A binder to this site on muconolactone delta-isomerase from Pontibacter had to cover nonpolar side chains spread over strands and helices while accommodating the charged groups among them. Burying hydrocarbon is favorable, but taking water away from a charge is costly unless a polar partner replaces it. The binder here was a nanobody, numbered sequentially along its chain, as was the target. All structures and binding outcomes were computed predictions, untested by experiment.

Target sequence: MLEYSMFERLPYRSQREALKKEGTLIARRQVNGYTILLYTLGHTFVEVWTGAEAEVVSTFKQTASAMAVLEPYADEIDIRQLISTLS

Starting nanobody: EVQLVESGGGLVQPGGSLRLSCAASGFTFSEYLMSWVRQAPGKGLEWIGRIWVLGITTYNPSLKSLVTISRDNSKNTLYLQMNSLRAEDTATYYCATEPESFDQDDDEEYWGQGTTVTVSS

Here is the predicted structure of the unmutated complex.
């Protein structure tokens, strides 16, 4: 399992490979024509923003709560059930 | 070759229950979001719901009380349980993959051929 602290420092291509190999897609949302994919990777959350011009991997501060990460996805998935499943 | 094959459709009386199955092959079923969609005769497609990789389900709010989606990854099979059926639930029912990978080579949507449910006295 790829260590979280190393993931942030990887080049984009390596981040993408790690998510494909070891990530789990747990939620999705739409913002202004972008699709945002939420993954778990080990004990952390990672977003991939996909759109016409680019794909961008975004990480969260280690102090971010699961609720804060998941709140924007509430219209797409039962986030209370998701938090319970991830515990 | 990817295949999705629905089964379990047929004639059922109003108020009855029915469980539909969708047998999957040709891809890693456990890694895909799966959905059920139906089409009543002469109508457009109506989304029923989705089951996520972790097994959490999201339903069309108008159908949430009538349906349950589940999956059995060991059998590569998706299920739709329907209860309290009415004539308006008469439709062809399809299972489908939802393309959710950022890897564009895996971004293809696959559909089954459908199974027909008729609710009639």
């Amino acid at each position: 399992m790829l260590e979280y602290s190393m993931f942030e420092r990887l080049p984009y291509r390596s981040q993408r490979e790690a998510l494909k190999k070891e990530g789990t897609l747990i939620a999705r949302r739409q913002v202004n024509g972008y699709t945002i994919l939420l993954y778990t990777l080990g004990h952390t959350f990672v977003e991939v923003w996909t759109g016409a011009e680019a794909e961008v991997v975004s990480t969260f501060k280690q102090t971010a709560s699961a609720m804060a990460v998941l709140e924007p996805y509430a219209d797409e998935i039962d986030i209370r059930q998701l938090i319970s499943t991830l515990s | 070759e990817v295949q999705l094959v629905e089964s379990g459709g047929g004639l059922v009386q109003p108020g009855g229950s029915l469980r539909l199955s969708c047998a999957a092959s040709g891809f890693t079923f456990s890694e895909y979001l799966m959905s059920w969609v139906r089409q009543a005769p002469g109508k457009g497609l109506e989304w029923i719901g989705r089951i996520w990789v972790l097994g959490i389900t999201t339903y069309n709010p108008s159908l949430k009380s009538l349906v349950t989606i589940s999956r059995d990854n060991s059998k590569n099979t998706l299920y739709l349980q329907m209860n309290s059926l009415r004539a308006e639930d008469t439709a062809t029912y399809y299972c489908a993959t939802e393309p959710e990978s950022f890897d564009q080579d895996d971004d293809e949507e696959y559909w089954g051929q459908g199974t027909t449910v008729t609710v009639s006295s």

In the starting model, the binder's CDR2 loop laid W52, V53, L54 and I56 across a target strand and the neighboring helical region. L33 of CDR1 touched target L25, while E98 and D103 of CDR3 formed salt bridges with target R28 and K20, respectively. Each candidate was made from the template, the best design so far, which at first was the starting nanobody.

The first candidate, T58Y, was predicted to bind far worse than the template. Binder T58 had donated a hydrogen bond to the backbone of target E76, and with tyrosine there the complex could not be modelled reliably. Tyrosine also has a hydroxyl, but probably held it too far out to make the same bond.

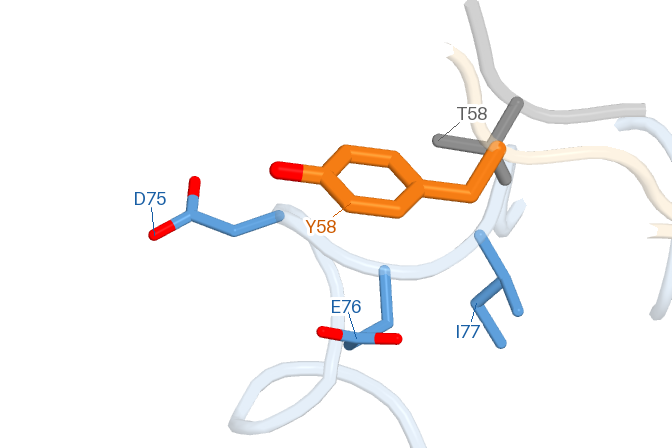
T58Y is shown near target D75, E76 and I77, with the old side chain gray, the new one orange and target residues blue. Dashes in these pictures mark polar contacts in a single prediction; some don't hold up in repeat predictions, and the text doesn't count them.

Together, R50D and W52E were expected to reduce affinity sharply. Binder R50 had lain near the like charge of target R28, and binder W52 had covered target I26, A27, R28 and I77. Acids might seem suited to a nearby arginine, yet no credible binding geometry emerged. Losing the broad indole surface may have outweighed any electrostatic gain, although neither substitution was tested alone.

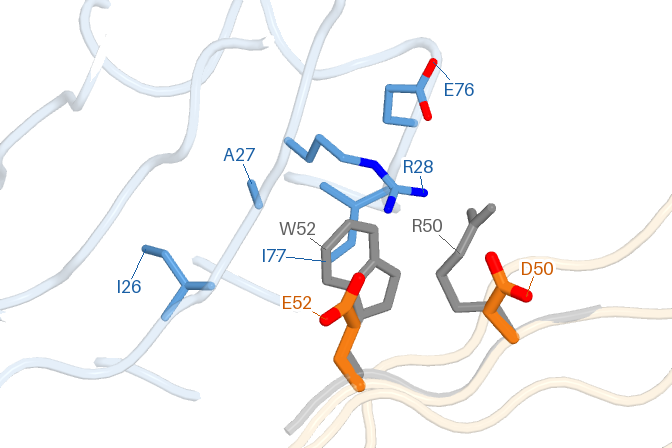
R50D and W52E are laid onto the template's pose beside target I26, A27, R28, E76 and I77.

The candidate with L33W and E100W came out far behind in the prediction. Both original side chains had rested against target L25, and the variant found no dependable placement. Two bulky rings may have overcrowded that patch.

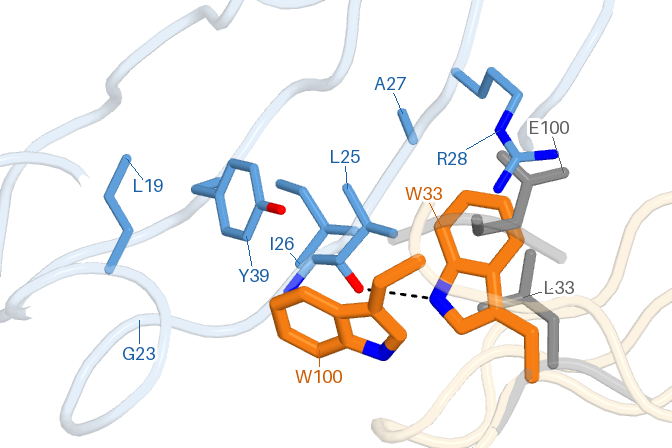
L33W and E100W appear with target residues including L25, R28 and Y39.

F102L, in CDR3, left predicted binding about the same, and the template was kept. The phenylalanine had contacted target R16, L37, Y39 and V48; leucine lost L37, added K20 and retained the others. An aliphatic side chain apparently served as well as the ring.

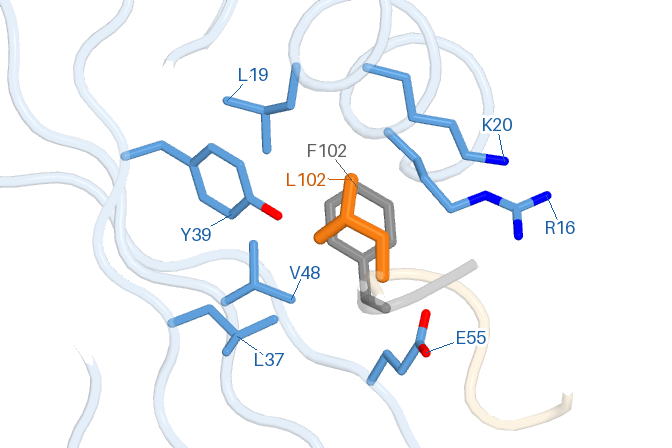
F102L is shown among target residues including R16, K20, L37, Y39 and V48.

With L54P and S101F, the nanobody was much less likely to bind, by the model. Binder L54 had nestled against target T24, I26, T85 and L86, whereas binder S101 had only grazed target L37. The new contacts could not be assigned. Proline may have removed packing or distorted CDR2, though the added bulk at 101 could also have contributed.

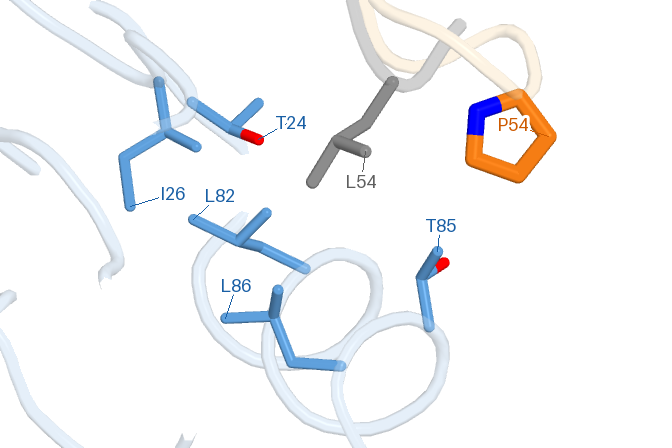
L54P is shown with target T24, I26, L82, T85 and L86.

The pairing of R50Y and I56L was predicted to bind far more weakly. It removed the positive charge near target R28 and reshaped a side chain that had fitted against target I77, Q81 and L82, leaving the binder's position uncertain. Leucine branches farther from the backbone than isoleucine and may have fitted poorly, but the tyrosine could equally have been responsible.

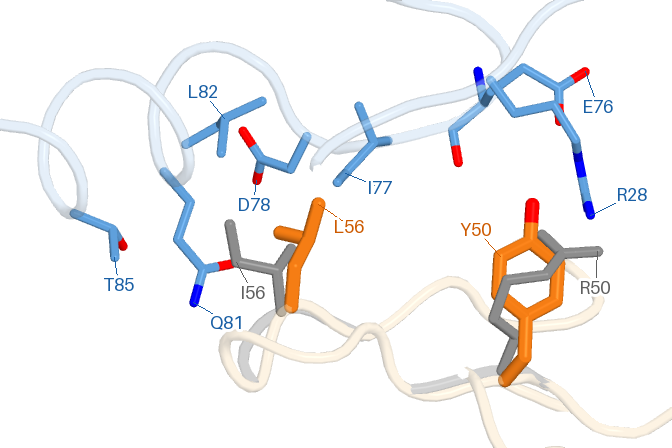
R50Y and I56L are overlaid on the template's pose near target R28, I77, Q81 and L82.

A large loss of affinity was predicted for E98R. Binder E98 had formed a salt bridge with target R28, and no convincing complex remained after the charge reversal. The likely cause was that an attraction had become a repulsion, at a target arginine already close to binder R50.

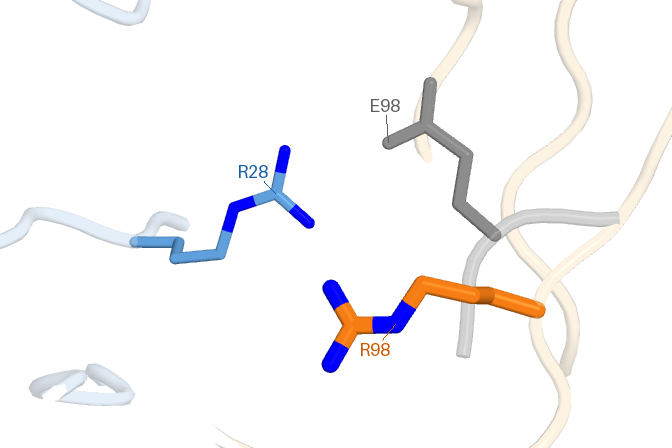
E98R is laid onto the template's pose beside target R28.

T58H fell far behind the template in the prediction. The model could not settle on an arrangement for it, and the imidazole ring was presumably a poor replacement for the small hydroxyl that had reached the backbone of target E76.

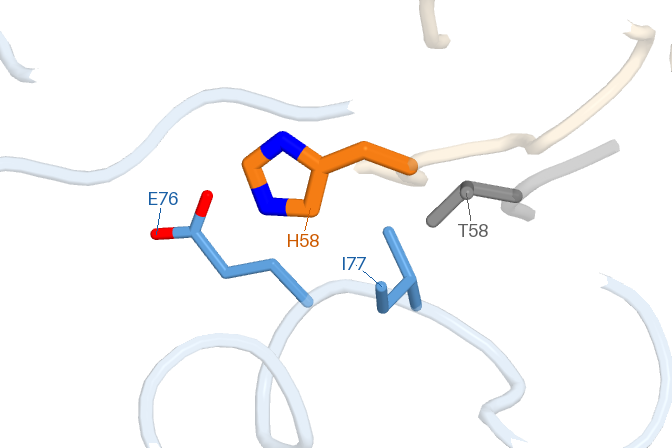
T58H appears beside target E76 and I77.

For F102Y, expected affinity was essentially unchanged, and the substitution was not carried forward. The tyrosine left the phenylalanine's patch around target L37 and Y39 to lie against target R28 and Q30, hydrogen-bonding to R28. The backbones of binder P99 and E100 also gained hydrogen bonds to that arginine, while binder D103 lost its salt bridge with target K20. These gains and losses seemed to cancel.

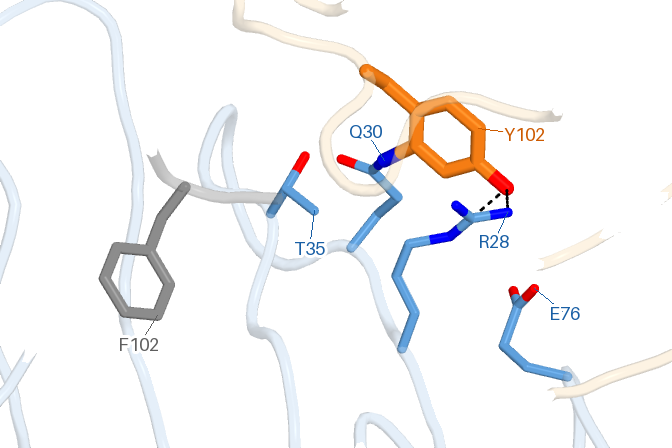
F102Y is shown near target R28, Q30, T35 and E76, with the old binder laid onto the new pose.

The candidate combining T58H and E100A was predicted to bind worse. It gave up the hydroxyl that bonded to target E76 and shortened the side chain lying on target L25, and its interface was poorly defined. The setback was smaller than with T58H alone, so alanine may have softened it, though no contact showed how.

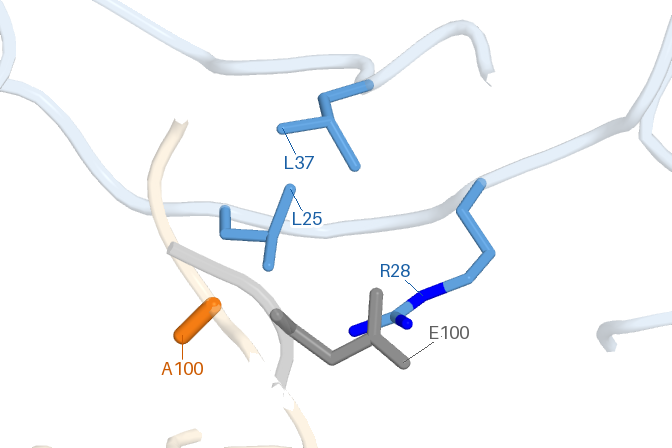
E100A is shown with target L25, R28 and L37.

By the model, T58I made binding much less likely. Isoleucine retains threonine's branched shape but cannot hydrogen-bond through its side chain to the backbone of target E76, and it yielded no trustworthy complex. Taken with tyrosine and histidine, it suggested that this position needed both small size and a well-placed hydroxyl.

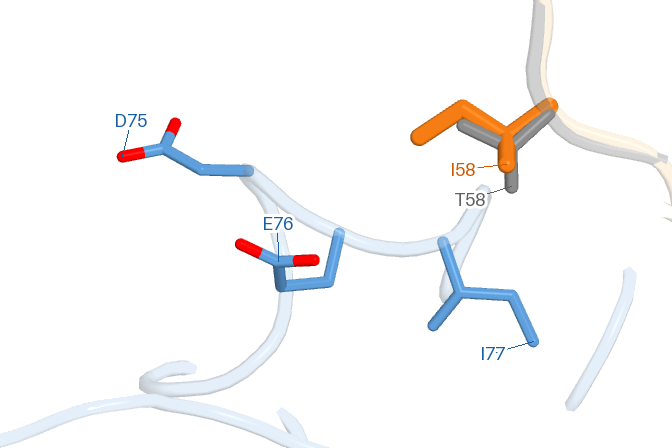
T58I is overlaid on the template's pose near target D75, E76 and I77.

W52Y was expected to reduce affinity. The tryptophan had spanned target I26, A27 and R28 on the strand and I77 in a loop. Where tyrosine would sit remained unclear, but its smaller, more polar ring probably could not cover the same surface.

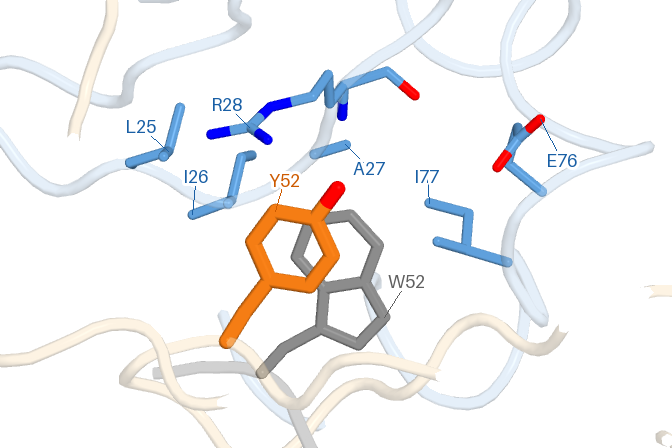
W52Y appears with target residues including I26, A27, R28 and I77.

Much weaker binding was predicted for L54I with D103E. Binder L54 had fitted between target T24 and I26 on one side and T85 and L86 on the other, and binder D103 had paired with target K20. Both substitutions preserved chemical class, yet the binder could no longer be placed with confidence. Branching or reach therefore seemed to matter at one or both positions.

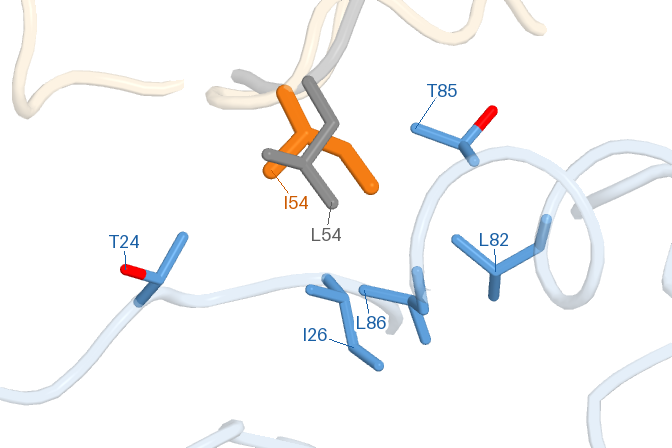
L54I is shown with target T24, I26, L82, T85 and L86.

The candidate with V53I and F102P came out ahead in the prediction and became the template. Binder I53 touched target T24, as valine had, while P102 met target T35 in place of the phenylalanine's partners. The backbones of binder P99 and E100 gained hydrogen bonds to target R28, and the salt bridge from binder D103 to target K20 was lost. The same exchange had accompanied F102Y without benefit, so it was unlikely to be the whole explanation. Proline may have stiffened CDR3 in a useful shape, or isoleucine may have packed more fully; the two effects were not separated.

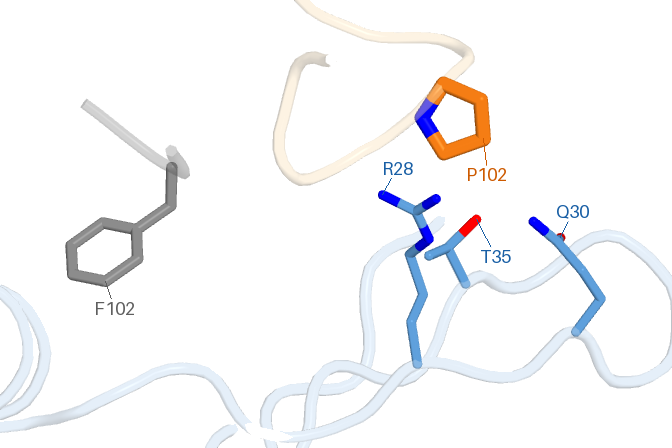
F102P is shown near target R28, Q30 and T35, with the old binder laid onto the new pose.

Adding F29I gave a nanobody predicted to bind far more tightly, and it became the template in turn. Neither phenylalanine nor isoleucine at this CDR1 position made persistent contact with the target, so the contacts did not explain the gain. This residue commonly points into the nanobody's own core, which made an indirect effect on loop positioning plausible.

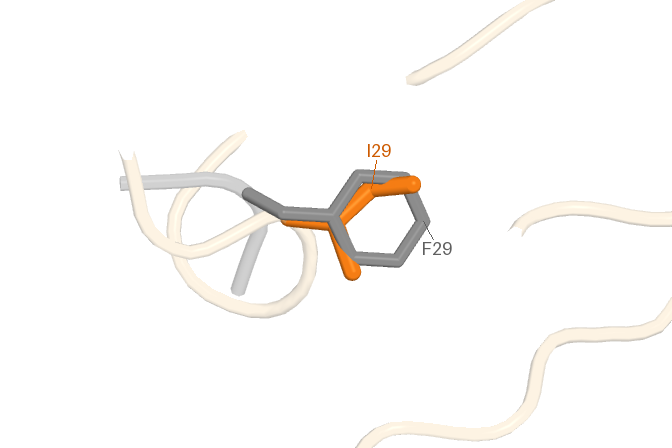
F29I is shown with no target residue close enough to be drawn.

R50S with L54P was predicted to bind far worse than this template. The charge near target R28 and the leucine bridging target I26 and L86 were both removed, and no reliable interface remained. Proline at 54 had now appeared in two poorly ranked pairs, which cast suspicion on it without clearing the serine.

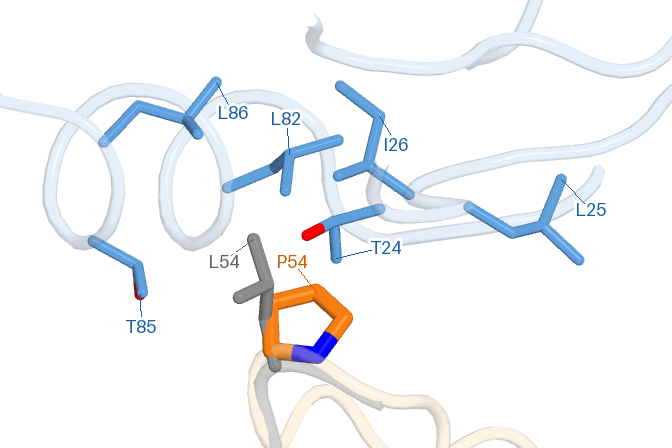
L54P is laid onto the template's pose near target T24, I26, T85 and L86.

T58K and E100Q together were expected to reduce affinity greatly. In the template, binder T58 bonded to the backbone of target E76, while binder E100 lay against target L25 and L37 and hydrogen-bonded to target Y39 and, through its backbone, R28. The variant's contacts were too uncertain to read. Losing threonine could have been enough, given the earlier substitutions at 58, so the effect of glutamine remained unknown.

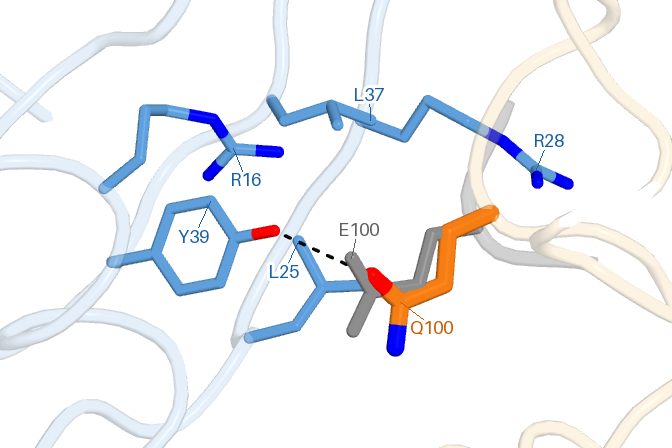
E100Q appears with target R16, L25, R28, L37 and Y39.

The best design overall carried F29I, V53I and F102P. It was predicted to bind far better than the start, although its interface was modelled with only moderate confidence.

Final nanobody: EVQLVESGGGLVQPGGSLRLSCAASGFTISEYLMSWVRQAPGKGLEWIGRIWILGITTYNPSLKSLVTISRDNSKNTLYLQMNSLRAEDTATYYCATEPESPDQDDDEEYWGQGTTVTVSS

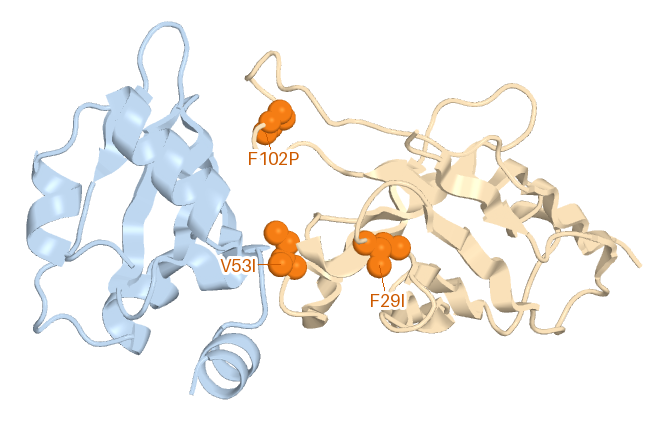
The whole final complex is shown with the target pale blue, the binder pale orange and the side chains of F29I, V53I and F102P as orange spheres.

For this target, the predictions favored a closely fitted nonpolar CDR2: a broad indole at binder position 52, aliphatic side chains at I53, L54 and I56, and the small hydroxyl of T58 to reach the backbone of target E76. In CDR3 they favored an acid at 98, which met target R28 alongside the backbones of binder P99 and E100, while binder E100 and S101 hydrogen-bonded to target Y39 and T50, respectively. Binder position 102 tolerated varied side chains, with proline favored in combination with I53, and isoleucine was preferred to phenylalanine at 29 despite lacking a steady target contact.

The predictions argued against a positive charge at binder position 98, larger side chains at 58 and a smaller ring at 52. Paired substitutions that disturbed L54, or put tryptophan at both 33 and 100, also fared poorly. So did every pair that removed binder R50, each of which also altered a nonpolar CDR2 contact, suggesting that relief of the like-charge contact with target R28 was not worth the loss of that fit.